Scientist: The target is a putative TetR family transcriptional regulator from Pseudomonas.

Target sequence: MSGRGRPREFDRHEALVKAMLLFWDKGYDGTSLSELMGVMKIKSPSLYAAFGSKEDLFLEALELYWSTVGEEIWSELYKYERAQDSIQAVLLATARILTREDRPHGCFVTQTDLNSPLPNLRVGLKVLRCKPFEMLKNRLRLGQASREIGEHVDCESLANYYGVVQRGMAMVARDGSPRDALEKVAGHAMGNWGAVVPDPLAH

Starting minibinder sequence: MTEEEQQEVAEELLELLKKQVKKNGLEEKMAPAIKLIEIMVAPDKSSYKDKLSVLASILEVAAMQGIVSSKPLAKKIEEKKKEG

The two are predicted to dock like this:
């Protein structure tokens, strides 16, 4: 906005996106209020009025990440009839989305330190970090209901396995591993599907 | 709550989810998920707790797509999970 009597208004969503990208790149402790105000194009009173605190802003940024970048990955769970295809799609999306050159690499949620002494951040972070494991478990339970997966298969244990794989892929994406290397990790993990989910029709 | 009452709650929550999906134009995107949850919600197919957990997960994905107002339904599902 330009002109005389310029308002103190700003695009709250655009400011939050810029804060999210900076926090994702540098982490909570690595990001100063001065840097935040710079990229968000706002001053301290506006930042506190709109978002409350640096901690509150960071939590909102994590939630924005989950609903945008997280959606690009985790919506794959429900696009396919088979759980096998759904899990594979999540792992391949992880390799693609978390290695994009136009954004920080790796996962903003999984790289954030759980040992924060800040209570609201700690609680909110635990919720976001646990969601993928519950979603994987529930997707596998759907596979049991549809008889793709045998009733005696431990869906929680399988969800932990694929969740650990996905989280490890996110960590090494942050470390600079390229997309094609992570796609090979996904291939190896899915190559074990027959061993961990035996074909019930194998006679 | 009786098993019959639990089944009625799960079926009601499924119908509310389907209405939200339809209202927001997500039928095609969510068709595989809706088909699967219908199977799981059927009587004697899975535990009440599992039915509610899967409903919550599907609703989370619908809400992530940015076109579903899911807060009242999500809260209702979480309350029923705590009661069970």
């Amino acid at each position: 906005m330009s002109g005389r009597g310029r308002p103190r208004e700003f695009d709250r969503h655009e400011a939050l996106v810029k804060a999210m990208l900076l926090f994702w790149d540098k982490g909570y402790d690595g990001t100063s209020l001065s840097e935040l105000m710079g990229v968000m194009k706002i001053k301290s009173p506006s930042l506190y009025a709109a978002f409350g605190s640096k901690e509150d802003l960071f939590l909102e940024a994590l939630e924005l990440y989950w609903s945008t970048v997280g959606e690009e990955i985790w919506s794959e769970l429900y696009k396919y009839e088979r759980a096998q295809d759904s899990i594979q799609a999540v792992l391949l999306a992880t390799a693609r989305i978390l290695t994009r050159e136009d954004r920080p690499h790796g996962c903003f949620v999984t790289q954030t330190d759980l040992n924060s002494p800040l209570p609201n951040l700690r609680v909110g972070l635990k919720v976001l970090r646990c969601k993928p494991f519950e979603m994987l478990k529930n997707r596998l339970r759907l596979g049991q209901a549809s008889r793709e997966i045998g009733e005696h298969v431990d869906c929680e244990s399988l969800a932990n396995y694929y969740g650990v794989v996905q989280r490890g892929m996110a960590m090494v994406a942050r470390d600079g591993s390229p997309r094609d290397a992570l796609e090979k990790v996904a291939g190896h993990a899915m190559g074990n599907w027959g061993a961990v989910v035996p074909d019930p029709l194998a006679h | 709550m009786t098993e019959e009452e639990q089944q009625e709650v799960a079926e009601e929550l499924l119908e509310l989810l389907k209405k939200q999906v339809k209202k927001n134009g997500l039928e095609e995107k969510m068709a595989p998920a809706i088909k699967l949850i219908e199977i799981m919600v059927a009587p004697d197919k899975s535990s009440y707790k599992d039915k509610l957990s899967v409903l919550a997960s599907i609703l989370e994905v619908a809400a992530m797509q940015g076109i579903v107002s899911s807060k009242p339904l999500a809260k209702k599902i979480e309350e029923k999970k705590k009661e069970g």

Colleague: None of these binders has been made or assayed, so all structures and outcomes are predictions.

Scientist: The first trial is Q65L. Gln65, in binder helix 3, rests against the target's Glu71. What does leucine do?

Colleague: The design ranks far worse than the start, which remains the running best. Leu65 still touches Glu71, so the contacts don't explain the drop.

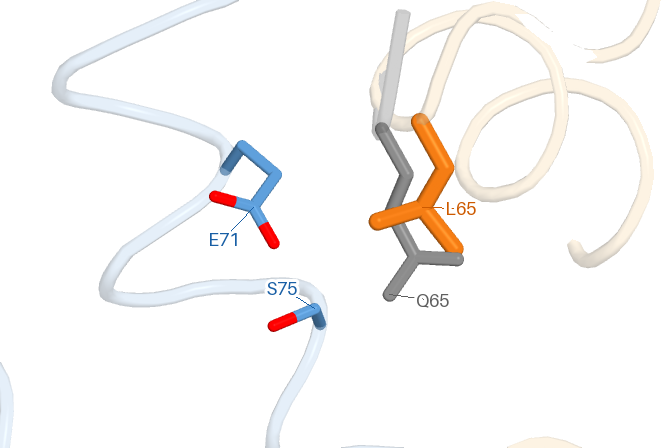
Q65L beside target Glu71 and Ser75, with the old side chain gray, the new one orange and target residues blue. Here and below, any dashes link polar atoms that lie close in one sampled model; the description keeps to bonds found in a majority of the models.

Scientist: What about P32I? Pro32, in binder helix 2, touches target Lys79.

Colleague: The modelled interface improves greatly, and this becomes the running best. Ile32 lies along target Tyr78, Lys79, Tyr80 and Glu81, while binder Asp50 now packs against its salt-bridge partner, target Arg141. The larger hydrophobic side chain probably covers this patch better, and removing proline may also steady the helix.

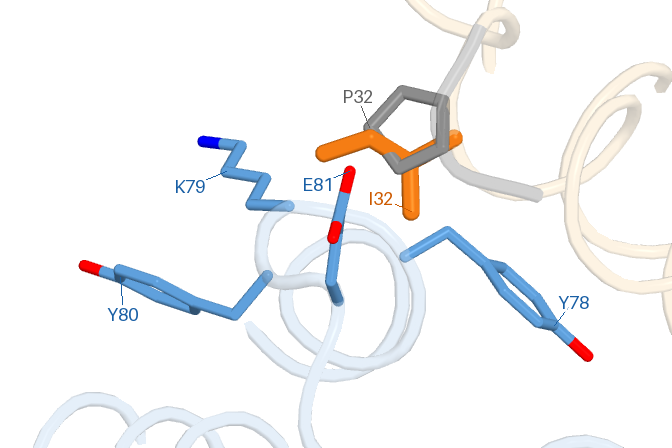
P32I with target Tyr78, Lys79, Tyr80 and Glu81.

Scientist: Next is S53D/Q65S, both in helix 3. In the running best, Ser53 hydrogen-bonds to target Asn138, and Gln65 to target Glu71.

Colleague: The pair ranks about the same and is not kept. Asp53 retains a backbone hydrogen bond to Asn138 but trades the other for a salt bridge with target Arg141, while Ser65 hardly reaches Glu71. Binder Lys29 pairs with Glu71, and binder Lys49 approaches the similarly charged Arg141. Gains and losses may cancel.

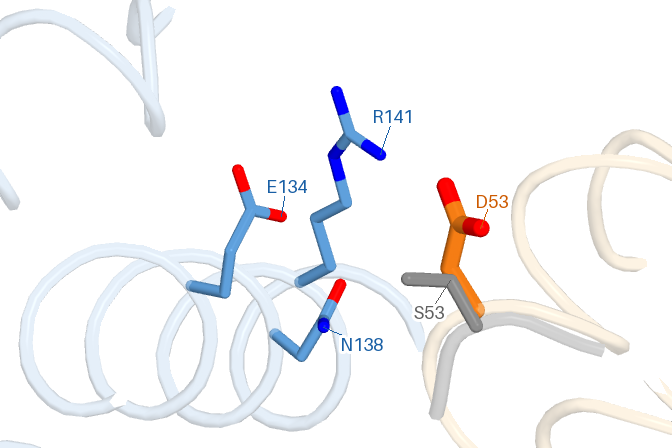
S53D with target Glu134, Asn138 and Arg141.

Scientist: And P43D/Q65L? Pro43 sits in a binder loop without a lasting target contact, and Gln65 touches and hydrogen-bonds to target Glu71.

Colleague: Together they are predicted to be helpful, and both join P32I in the running best. Asp43 forms a salt bridge with target Arg147, and Leu65 touches Glu71 without the hydrogen bond. Binder Lys45 pairs with target Glu151, while it and binder Ile39 lose contact with target Ala145. The new charge pairs may account for the gain, but neither edit is isolated on this background.

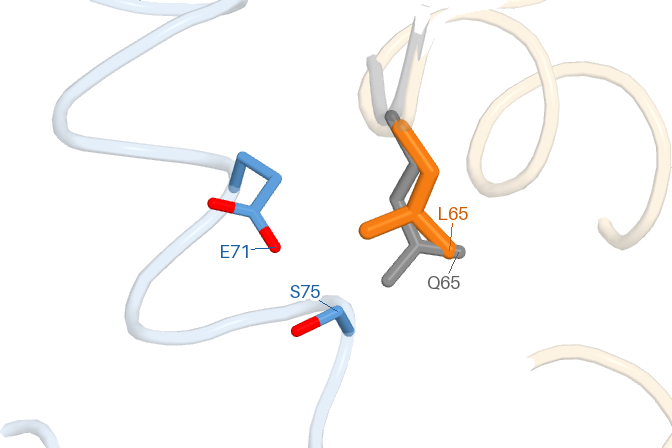
Q65L with target Glu71 and Ser75.

Scientist: K82E reverses a charge in binder helix 4, where Lys82 has no regular target partner. Does it matter?

Colleague: It is predicted to be harmless, but offers no gain and is left out. Glu82 finds no partner either, probably being too distant for its charge to count.

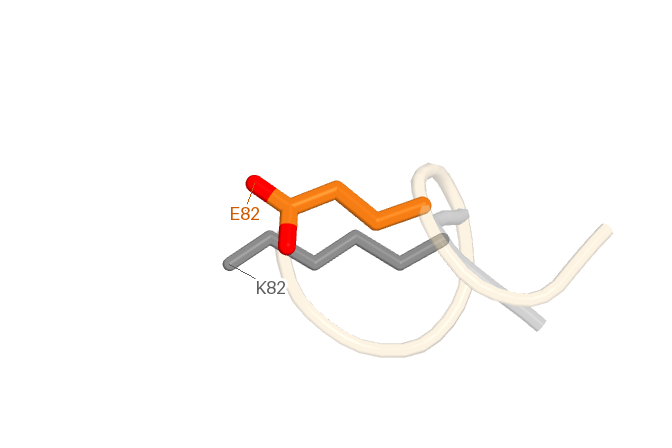
K82E, with no target residue near enough to draw.

Scientist: How does I58V fare? Ile58, in binder helix 3, leans on target Tyr78.

Colleague: The ranking hardly moves, so isoleucine stays. Val58 still meets Tyr78, and binder Met40 gains contact with target Arg141. The shorter branched side chain seems sufficient beside the aromatic ring.

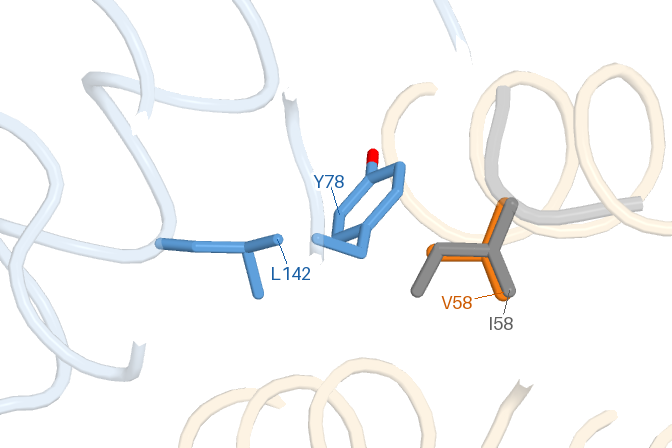
I58V with target Tyr78 and Leu142.

Scientist: Then L36F, in binder helix 2, where Leu36 sits against target Leu142?

Colleague: That design is less likely to bind, by the model, and is set aside. Phe36 keeps Leu142 and also reaches target Glu81 and Ser146, while binder Glu60 packs against target Trp66. The rigid ring may fit this partly polar spot poorly, even though it touches more of it.

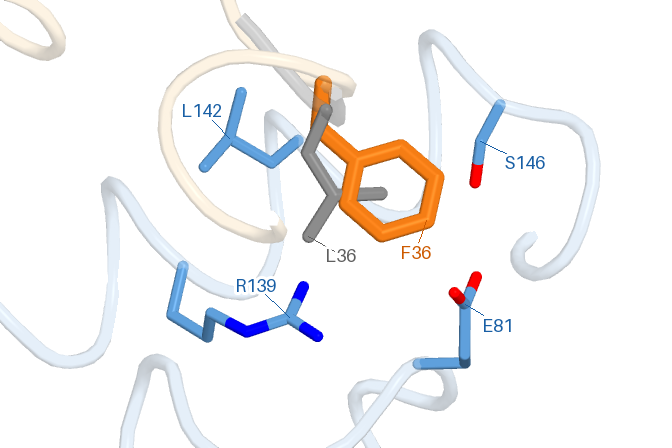
L36F with target Glu81, Arg139, Leu142 and Ser146.

Scientist: What comes of E38K? Glu38 is also in binder helix 2, with no persistent target contact.

Colleague: It ranks level with the running best and is not adopted. Lys38 doesn't engage the target either, which suggests the interface is indifferent to this charge.

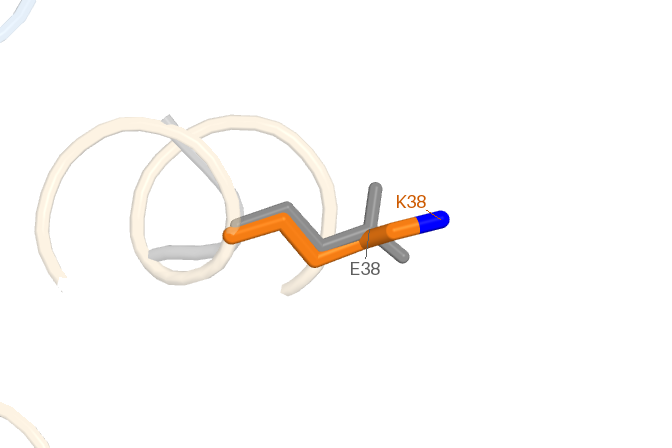
E38K, with no target residue within drawing range.

Scientist: The next trial is M40L/I58V. Binder Met40, in helix 2, covers target Leu142 and Ala145, and binder Ile58 touches target Tyr78.

Colleague: The modelled interface neither improves nor deteriorates, so the running best stands. Leu40 keeps both partners and adds target Arg141, Val58 holds Tyr78, and binder Ile39 regains Ala145. These conservative edits apparently preserve the hydrophobic packing.

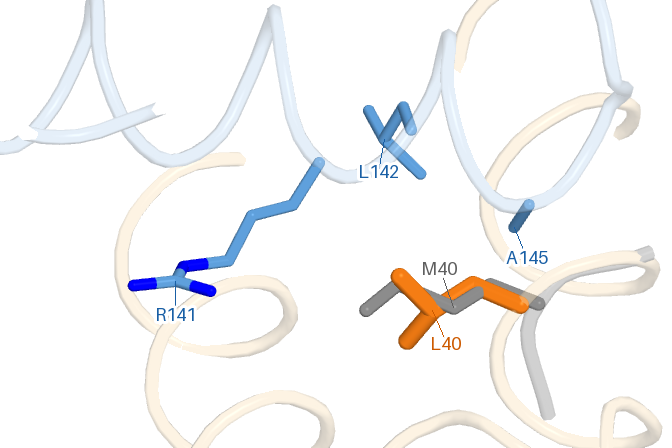
M40L with target Arg141, Leu142 and Ala145.

Scientist: What of L36I/L65P? Binder Leu36 contacts target Leu142, and binder Leu65 contacts target Glu71.

Colleague: The pair is far inferior by the score and is dropped. Ile36 touches Leu142 and target Glu81, but Pro65 has no stable contact. Binder Ser53 loses a hydrogen bond to target Asn138, while binder Met40 gains target Arg141. Proline lacks a backbone amide hydrogen and may distort helix 3, though the isoleucine could share the blame.

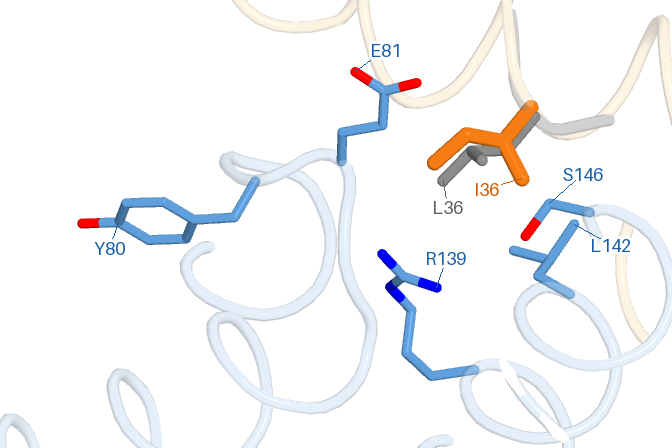
L36I with target Tyr80, Glu81, Arg139, Leu142 and Ser146.

Scientist: V54T puts a hydroxyl in binder helix 3, where Val54 lies against target Asn138 and Leu142. What happens?

Colleague: By the model, it is about as likely to bind, and valine is retained. Thr54 keeps both contacts and hydrogen-bonds to Asn138. Binder Met40, Ser57 and Glu60 add packing with target Arg141, Met135 and Trp66, respectively. The new bond may only repay the cost of taking a hydroxyl out of water.

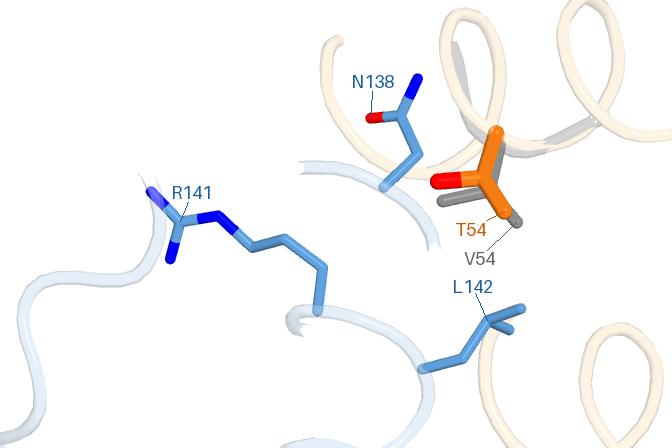
V54T with target Asn138, Arg141 and Leu142.

Scientist: And S46F? Ser46, in the binder loop, only grazes target Ala145.

Colleague: It is comparable by the score and is not carried forward. Phe46 spreads over target Arg141, Gln144 and Ala145, and binder Ile39, Ser57 and Met64 pick up target Ala145, Met135 and Trp74, respectively. However, binder Ile32 loses target Tyr78, which may offset the extra coverage.

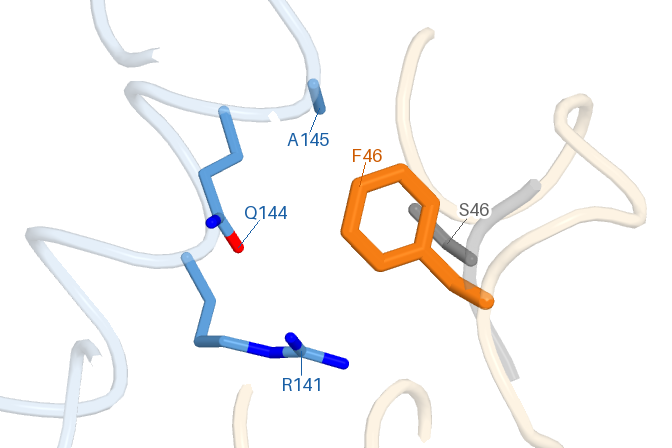
S46F with target Arg141, Gln144 and Ala145.

Scientist: How about I37L/Y48F? Ile37, in binder helix 2, touches target Leu142, while Tyr48, in helix 3, has no consistent partner.

Colleague: The combination is predicted to be harmless, and the running best is unchanged. Leu37 only brushes Leu142, and Phe48 remains unengaged, so close packing from position 37 may be dispensable.

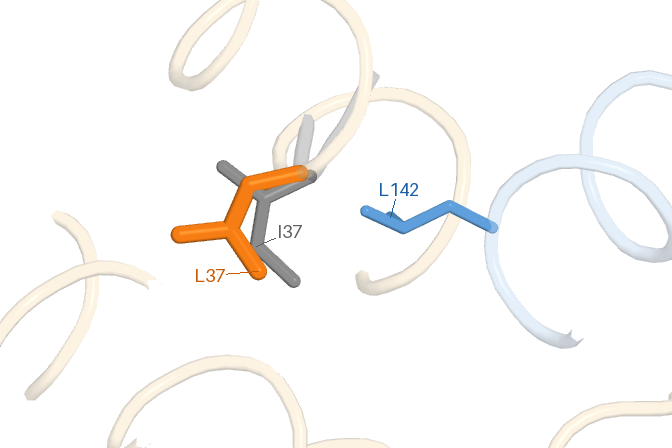
I37L with target Leu142.

Scientist: S57Q lengthens a side chain in binder helix 3. Ser57 touches and hydrogen-bonds to target Asn138. What does glutamine bring?

Colleague: Much the same rank, so serine remains. Gln57 hydrogen-bonds to target Tyr78 instead, lying against it and target Met135 and Asn138. Binder Met40 and Asp43 gain target Arg141 and Ala145, respectively, but binder Ile37 loses target Leu142, and binder Ser53 loses its backbone bond to Asn138. It looks like an even exchange.

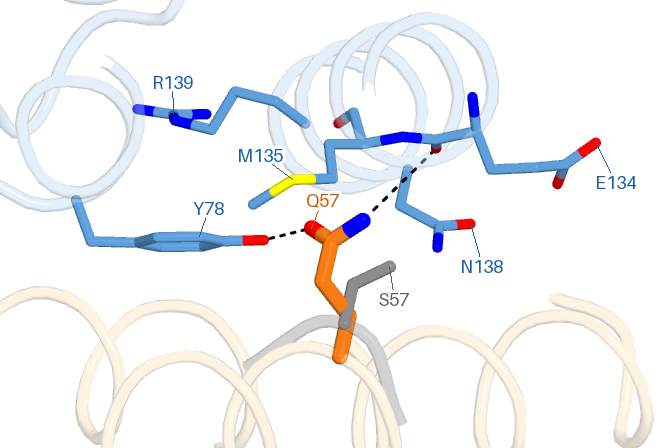
S57Q with target Tyr78, Glu134, Met135, Asn138 and Arg139.

Scientist: What does L36D do, given binder Leu36's contact with target Leu142?

Colleague: It is predicted to be harmful, and leucine stays. Asp36 still touches Leu142, but binder Ile32 loses target Tyr78 and Lys79. A short, charged side chain is probably a poor partner for Leu142. Since phenylalanine also ranks worse, both shape and hydrophobicity seem to matter here.

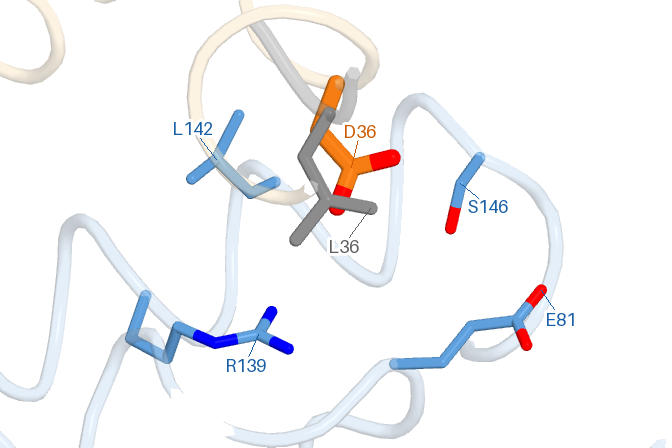
L36D with target Glu81, Arg139, Leu142 and Ser146.

Scientist: Which design is best overall?

Colleague: The one carrying P32I/P43D/Q65L, which ranks far better than the start and has a confidently predicted interface.

Its sequence: MTEEEQQEVAEELLELLKKQVKKNGLEEKMAIAIKLIEIMVADDKSSYKDKLSVLASILEVAAMLGIVSSKPLAKKIEEKKKEG

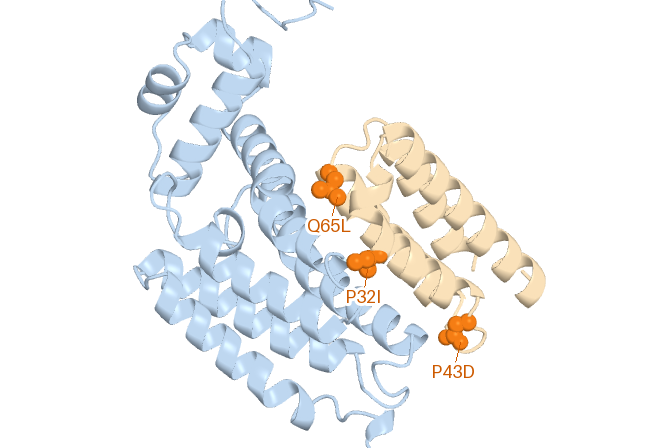
The whole final complex, with the target pale blue, the binder pale orange and side chains that differ from the start as orange spheres.

Scientist: So what does this target want from a binder?

Colleague: The predictions favor a hydrophobic face on binder helices 2 and 3, covering target Tyr78 and Leu142. The clearest gain is isoleucine at binder position 32, along target Tyr78 to Tyr80, and leucine is the preferred residue among those tried at 36. Binder Ala33, Ile58 and Val61 also meet Tyr78, and binder Met40 and Val54 meet Leu142. Side chains of similar size are tolerated at 40, 54 and 58.

Around that face, the favored design has complementary polar groups. Binder Asp43, Asp50 and Glu60 pair with target Arg147, Arg141 and Lys131, respectively, and binder Lys35 and Lys45 with target Glu81 and Glu151. Binder Ser53 and Ser57 hydrogen-bond to target Asn138. Most of these are never varied alone, so their individual worth is uncertain.

The predictions argue against phenylalanine or aspartate at binder position 36, and against L36I/L65P as a pair. Leucine at 65 needs caution, since it ranks far worse alone and is retained only alongside Ile32 and Asp43. Charge reversals away from the interface bring no predicted benefit, and extra contacts do not by themselves make a design rank better.